# Designing a minibinder against holo-[acyl-carrier-protein] synthase

Our target is holo-[acyl-carrier-protein] synthase from a Marinimicrobia bacterium, an enzyme of the family that attaches a phosphopantetheine arm to acyl carrier protein.

Here is its sequence, which may be one domain of the protein: MIVNEFFIGCDIEDISRFRNKIDGKSNKFLNKIFTKEEQAYCNSKSDPAIHYAGKFCAKEAVVKAIKSSDKNSSVTINQIEIRSSKSGEPVVNFKINIIGICKVSISHTIGHAISMALFFKG

The site lies mostly on beta strands, where hydrophobic side chains alternate with patches of serine. Facing it is a helical binder of 66 residues.

We start from this design: SMSAIEVLLEFAKSLNPEEHAHFPPVLQKQLQKFGVRNLDSISPEKMKEILERAKEEIKKIMEEES

Predicted structure:
Amino acid sequence: MIVNEFFIGCDIEDISRFRNKIDGKSNKFLNKIFTKEEQAYCNSKSDPAIHYAGKFCAKEAVVKAIKSSDKNSSVTINQIEIRSSKSGEPVVNFKINIIGICKVSISHTIGHAISMALFFKG
Amino acid sequence: SMSAIEVLLEFAKSLNPEEHAHFPPVLQKQLQKFGVRNLDSISPEKMKEILERAKEEIKKIMEEES
């Protein structure tokens, strides 16, 4: 990594927001925000709401970091995909052409998901 | 061993929600104070020093708000 400039974004999300959405009869909210791969990952977990909240939180943190680097960016959270490495660490994938690399951390308390994003502008 | 970036990311996981809310602007100020423009160029030990100072500043802010 050779970039000389980085930008920080953070987000905190209430996990209960996703418990209600997952219990619904429709996947419209999930389909607007999460890819099929993200949904498959979250649904494979014993408590999917925690993982949905974590990925949503990470996407928001990434968008905030990118917009900190460029106020005029039109990036939105559905253009950010949070995948997992073999070791289970979150990996950021851009669905649009963004010059740079983003890294995230995701954690949670009993009630909240927390994420920090570092964007290294290319 | 952990890189400076890995040290930073692990540190962020240890923060409670109130600390986390203060962390981005405080970290940016500390990194600027240390003249850090490239996280790849600093040691994990230097990052730990910067993060400890950031945590001290967050603590001061939270005490002033209470």

Each mutant is made from the best design so far, the incumbent, and compared with it. All structures and binding changes come from a model's prediction of each interface, and none is measured.

## 1. Pro24Lys

We begin in the binder's second helix, where Pro24 rests against the target's Ile8 and Cys10. With lysine there, predicted binding is reduced. The model cannot place this mutant reliably, so we can only infer that, in this sequence, lysine fails to make up for proline's packing or rigidity.

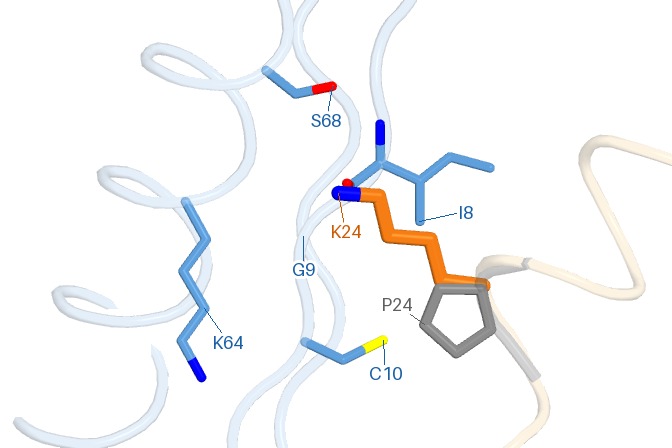
Pro24Lys near target Ile8, Gly9 and Cys10, with the old side chain gray, the new one orange and target residues blue. These views use one predicted model apiece and draw its polar contacts as dashes; the text counts only contacts that most of the models share.

## 2. Ser3Asn

Ser3 lies in the binder's opening loop and has no lasting contact with the target. Asparagine leaves predicted binding essentially unchanged. It finds no partner either, and we keep serine.

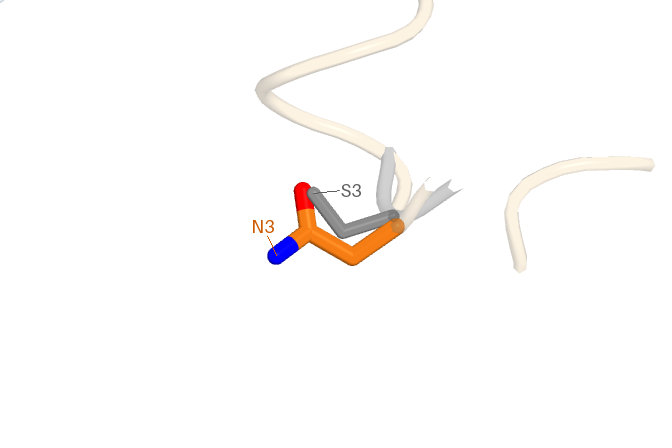
Ser3Asn, with no target residue close enough to draw.

## 3. Glu18Lys

Now we reverse a charge at Glu18, a second-helix position that does not engage the target. Predicted affinity stays about level. Lysine also stays clear, which probably explains the indifference, and the incumbent stands.

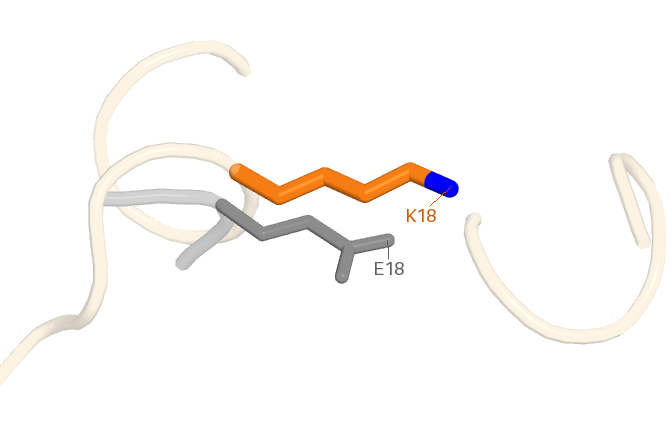
Glu18Lys, with no target residue within drawing range.

## 4. Leu8Lys

In the binder's first helix, Leu8 nestles against target Met116 and Leu118. Make it lysine, and computed binding goes down. No dependable bound arrangement emerges, plausibly because a charge is costly to bury against these greasy side chains.

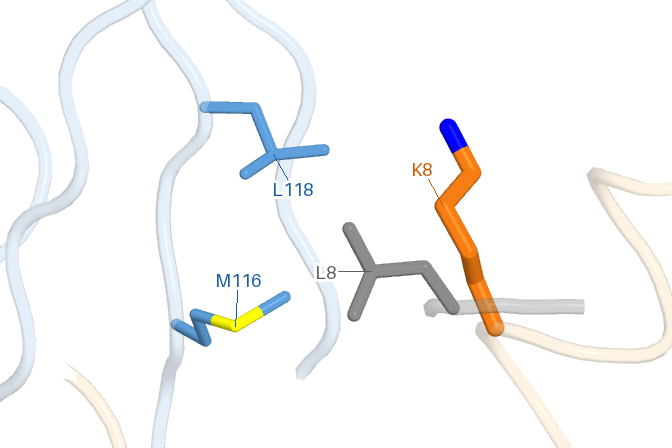
Leu8Lys beside target Met116 and Leu118.

## 5. Asp40Asn

This substitution removes the charge of Asp40, a binder loop residue without a steady target partner. Predicted binding is improved, and the mutant becomes the incumbent. Asn40 only grazes target Val3, too little contact to explain the gain.

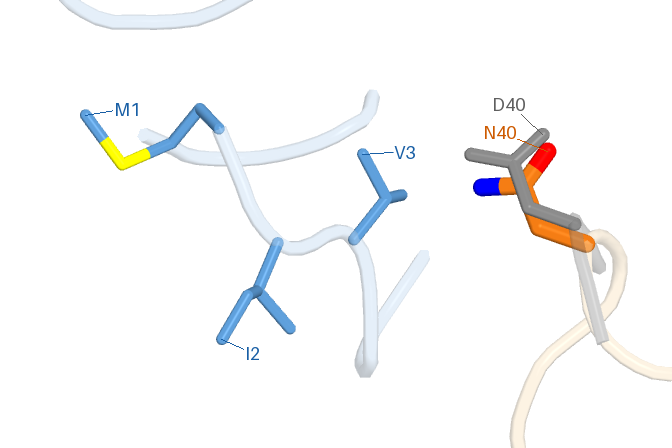
Asp40Asn near target Met1, Ile2 and Val3.

## 6. His20Ala

Back in the second helix, His20 lies against target Cys10 and Ile114 and hydrogen-bonds to the backbone of Ser115. When we trim it to alanine, predicted affinity falls. The binder's placement becomes uncertain, and a methyl group is presumably too small to reach those partners.

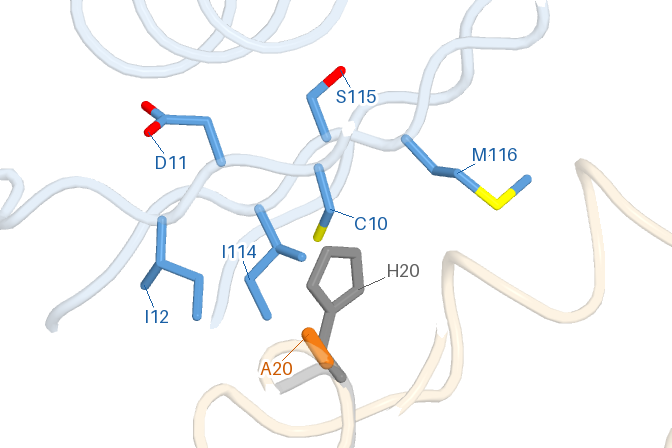
His20Ala facing target Cys10, Ile114 and Ser115.

## 7. Leu9Glu, Pro17Asp and Phe23Tyr

Here three binder positions change together. Leu9, in the first helix, meets target Val104, Ser105 and Leu118. In the second, Pro17 meets target Thr109, His112 and Ile114, and Phe23 meets Met116.

Computed binding goes down sharply, leaving no trustworthy view of the new contacts. Putting acids at packed positions is a likely cause, but we cannot single out a substitution.

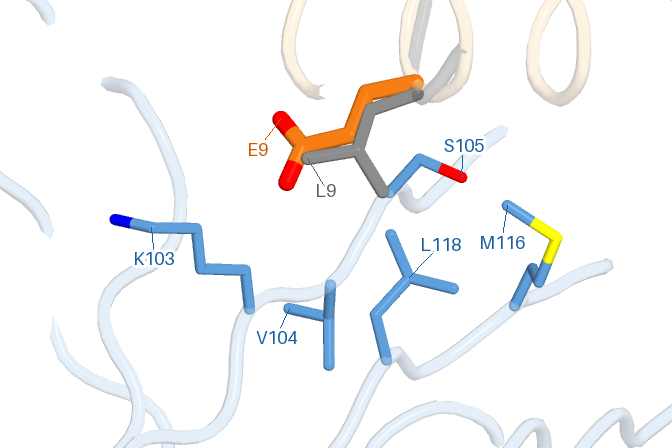
Leu9Glu beside target Val104, Ser105 and Leu118.

## 8. Pro17Gly

Now the binder's Pro17 changes alone, giving up the ring that touches target Thr109, His112 and Ile114. Predicted affinity decreases. Glycine merely brushes target Ile12 and Ile114, so lost packing and a looser backbone may both contribute.

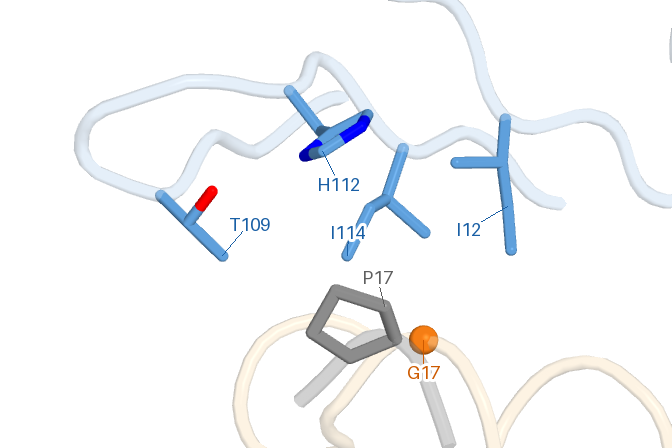
Pro17Gly near target Ile12, Thr109, His112 and Ile114.

## 9. Lys13Thr, Gln28Glu and Leu31Tyr

Lys13, in the first helix, lies along target Ser105 and Ser107. In the second helix, Gln28 skims target Ile8 and Leu31 leans on Phe6. With all three replaced, predicted binding is greatly reduced, and the model settles on no clear complex. Threonine may be too short or tyrosine too bulky, but the effects cannot be separated.

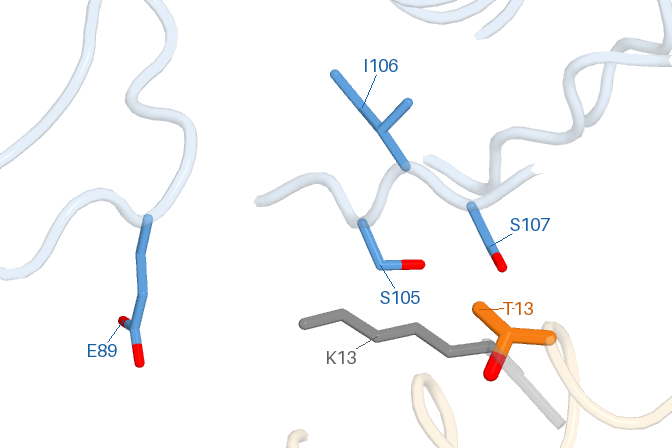
Lys13Thr near target Glu89, Ser105 and Ser107.

## 10. Leu8Tyr, Arg37Gln and Leu39Thr

Recall that the binder's Leu8 covers target Met116 and Leu118. In a binder loop, Arg37 lightly touches target Asn4, while Leu39 sits against Phe6 and Phe120. Predicted affinity falls for this mutant, and its position on the target is unclear. Disturbing either leucine's hydrophobic fit could be responsible.

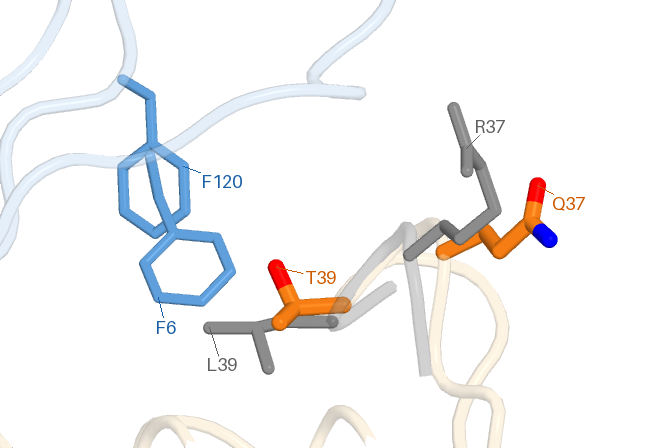
Leu39Thr and Arg37Gln, with target Phe6 and Phe120.

## 11. His20Tyr, Phe23Tyr and Pro24Arg

These substitutions share a face of the second helix. His20 contacts target Cys10, Ile114 and Ser115, Phe23 contacts Met116, and Pro24 contacts Ile8 and Cys10. The result is a large decrease in predicted affinity, with no reliable placement. Perhaps this face cannot accommodate two new hydroxyls and an arginine at once.

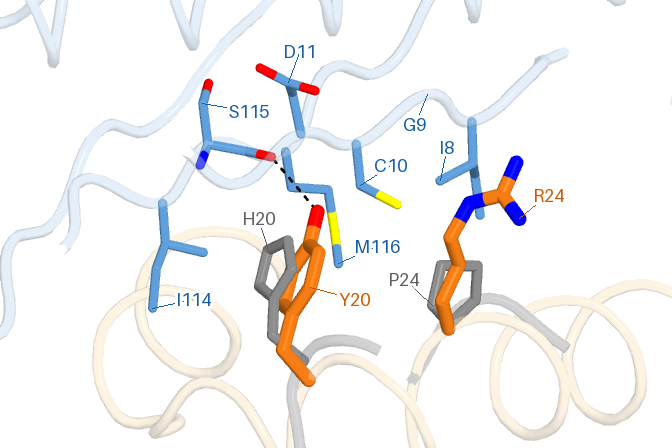
His20Tyr and Pro24Arg near target Ile8, Cys10, Ile114 and Ser115.

## 12. Phe23Tyr

What about just adding a hydroxyl to the binder's Phe23, over target Met116? Computed binding goes down. Tyrosine keeps that contact, and the backbone of binder Leu9 even gains a hydrogen bond to target Ser105. The contacts don't explain the loss, though partly burying the hydroxyl could carry a cost.

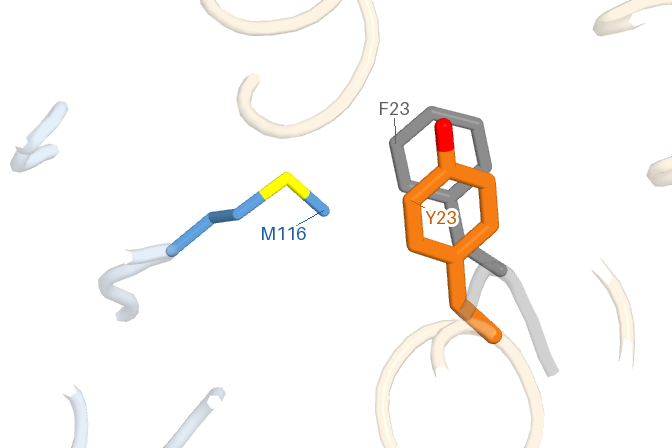
Phe23Tyr beside target Met116.

## 13. Ala12Asn, Leu15Phe and His20Asn

Ala12, in the first helix, tucks against target Met116, and Leu15, in the following loop, just reaches Ile114. Binder His20 still meets target Cys10, Ile114 and Ser115. Together, the substitutions reduce predicted binding.

Asn12 and Phe15 keep their predecessors' contacts, but Asn20 only skims its surroundings. Binder Lys13 loses target Ser105 and Pro17 loses Ile114, although Leu9 gains a backbone hydrogen bond to Ser105. Looser packing overall seems the likeliest reason.

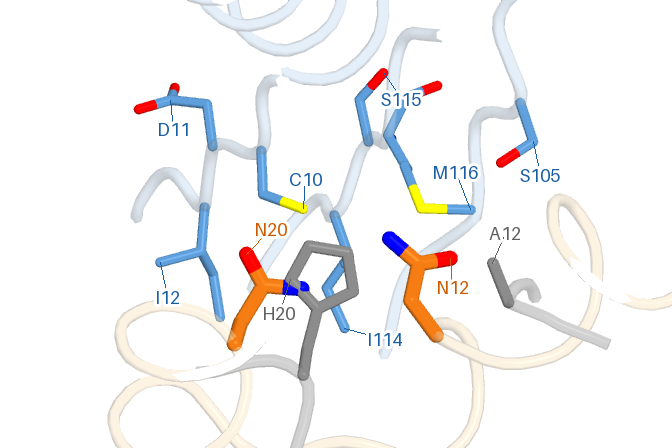
His20Asn and Ala12Asn near target Cys10, Ser105, Ile114 and Met116.

## 14. His20Phe, Lys29Arg and Gln32Ala

All three positions belong to the second helix. His20 touches target Cys10 and Ile114 and hydrogen-bonds to Ser115, whereas Lys29 and Gln32 have no steady partners. Predicted affinity rises markedly, and we carry all three substitutions forward.

Phe20 gives up the hydrogen bond but presses against target Cys10, Ile12, Ile114, Ser115 and Met116, while binder Pro17 lets go of Ile114. Arg29 and Ala32 remain unengaged. A nonpolar ring probably suits this largely hydrophobic patch better than the more polar histidine or tyrosine, though this mutant does not isolate it.

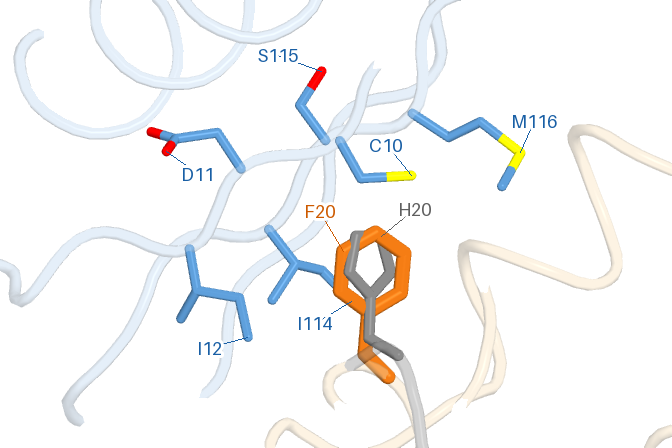
His20Phe among target Cys10, Ile12, Ile114, Ser115 and Met116.

## 15. Phe20Ala, Lys55Glu and Glu63Ala

Next we take that ring off the patch around target Cys10 and Ile114, and also change Lys55 and Glu63, third-helix residues outside the interface. Computed binding goes down steeply. Ala20 retains only target Ile12. Binder Pro17 picks up target Ile12 and Ile114, and Pro24 picks up Ile8, evidently without compensating. This supports a role for the ring, although the charge changes could also matter.

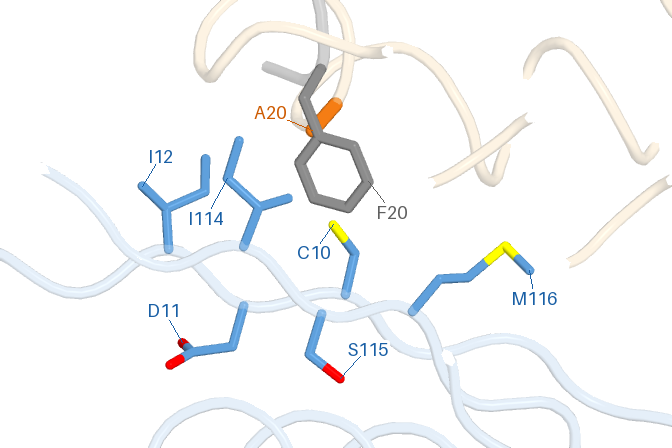
Phe20Ala facing target Cys10, Ile12, Ile114 and Met116.

## 16. Lys13Tyr

We return to the binder's Lys13, stretched along target Ser105 and Ser107. With tyrosine in its place, predicted binding is strongly reduced, and the model cannot seat the binder with certainty. A long, flexible side chain may fit these serines better than a rigid ring, and its positive charge may suit nearby target Glu89.

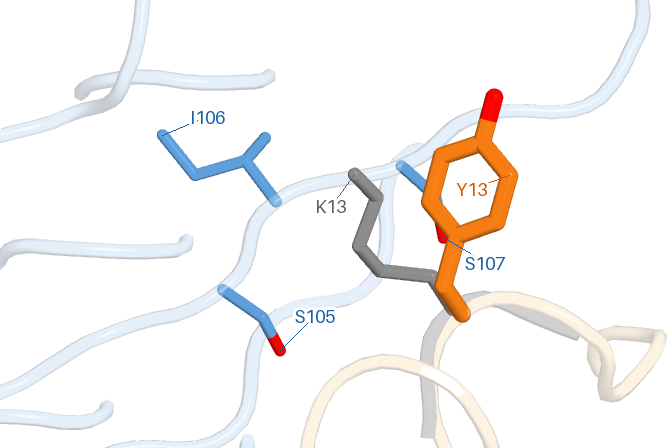
Lys13Tyr beside target Ser105, Ile106 and Ser107.

## 17. Pro24Lys

Our first substitution comes up again, now in an incumbent whose Pro24 rests on target Cys10. Predicted affinity increases greatly, and we keep the lysine. Lys24 lies against target Ile8 and hydrogen-bonds to its backbone, while the backbone of binder Leu9 gains a hydrogen bond to target Ser105.

So the same substitution has opposite effects in two backgrounds. Phe20, one helical turn away, may position the helix so that lysine can reach the strand, but the other retained substitutions could contribute too.

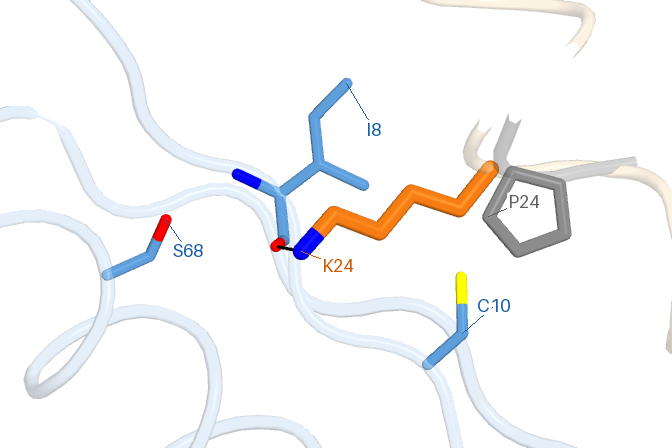
Pro24Lys near target Ile8, Cys10 and Ser68.

## What this target wants

Mutant 17 is the best design overall, with predicted binding much improved over the start. It carries His20Phe, Pro24Lys, Lys29Arg, Gln32Ala and Asp40Asn.

Here is its sequence: SMSAIEVLLEFAKSLNPEEFAHFKPVLQRQLAKFGVRNLNSISPEKMKEILERAKEEIKKIMEEES

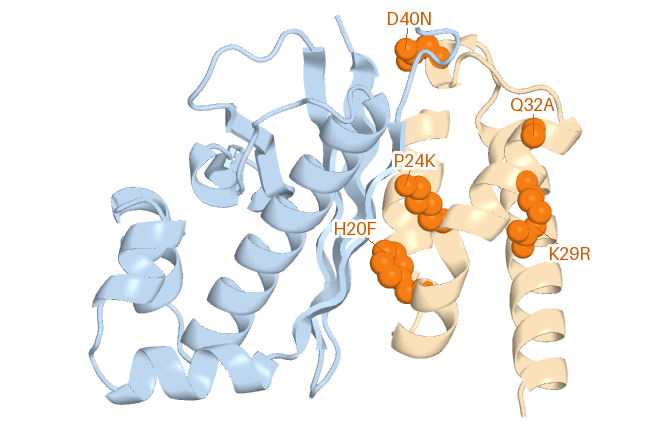
The final complex, with the target pale blue, the binder pale orange and side chains that differ from the start as orange spheres.

The predictions favor a hydrophobic face laid across the target's strands. In the binder's first helix, Ile5, Leu8, Leu9 and Ala12 together cover target Val104, Met116, Leu118 and Phe120. Further along, binder Leu27, Leu31 and Leu39 cover target Ile8, Phe6 and Phe120. The second helix does best with phenylalanine at 20 and 23 and proline at 17.

Around that core, they favor lysine at binder position 13, asparagine over aspartate at 40, and, in the background containing Phe20, a lysine at 24 that reaches the target's backbone. They argue against putting charges into the first helix's hydrophobic face, shrinking positions 17 or 20, and placing tyrosine at 13 or 23.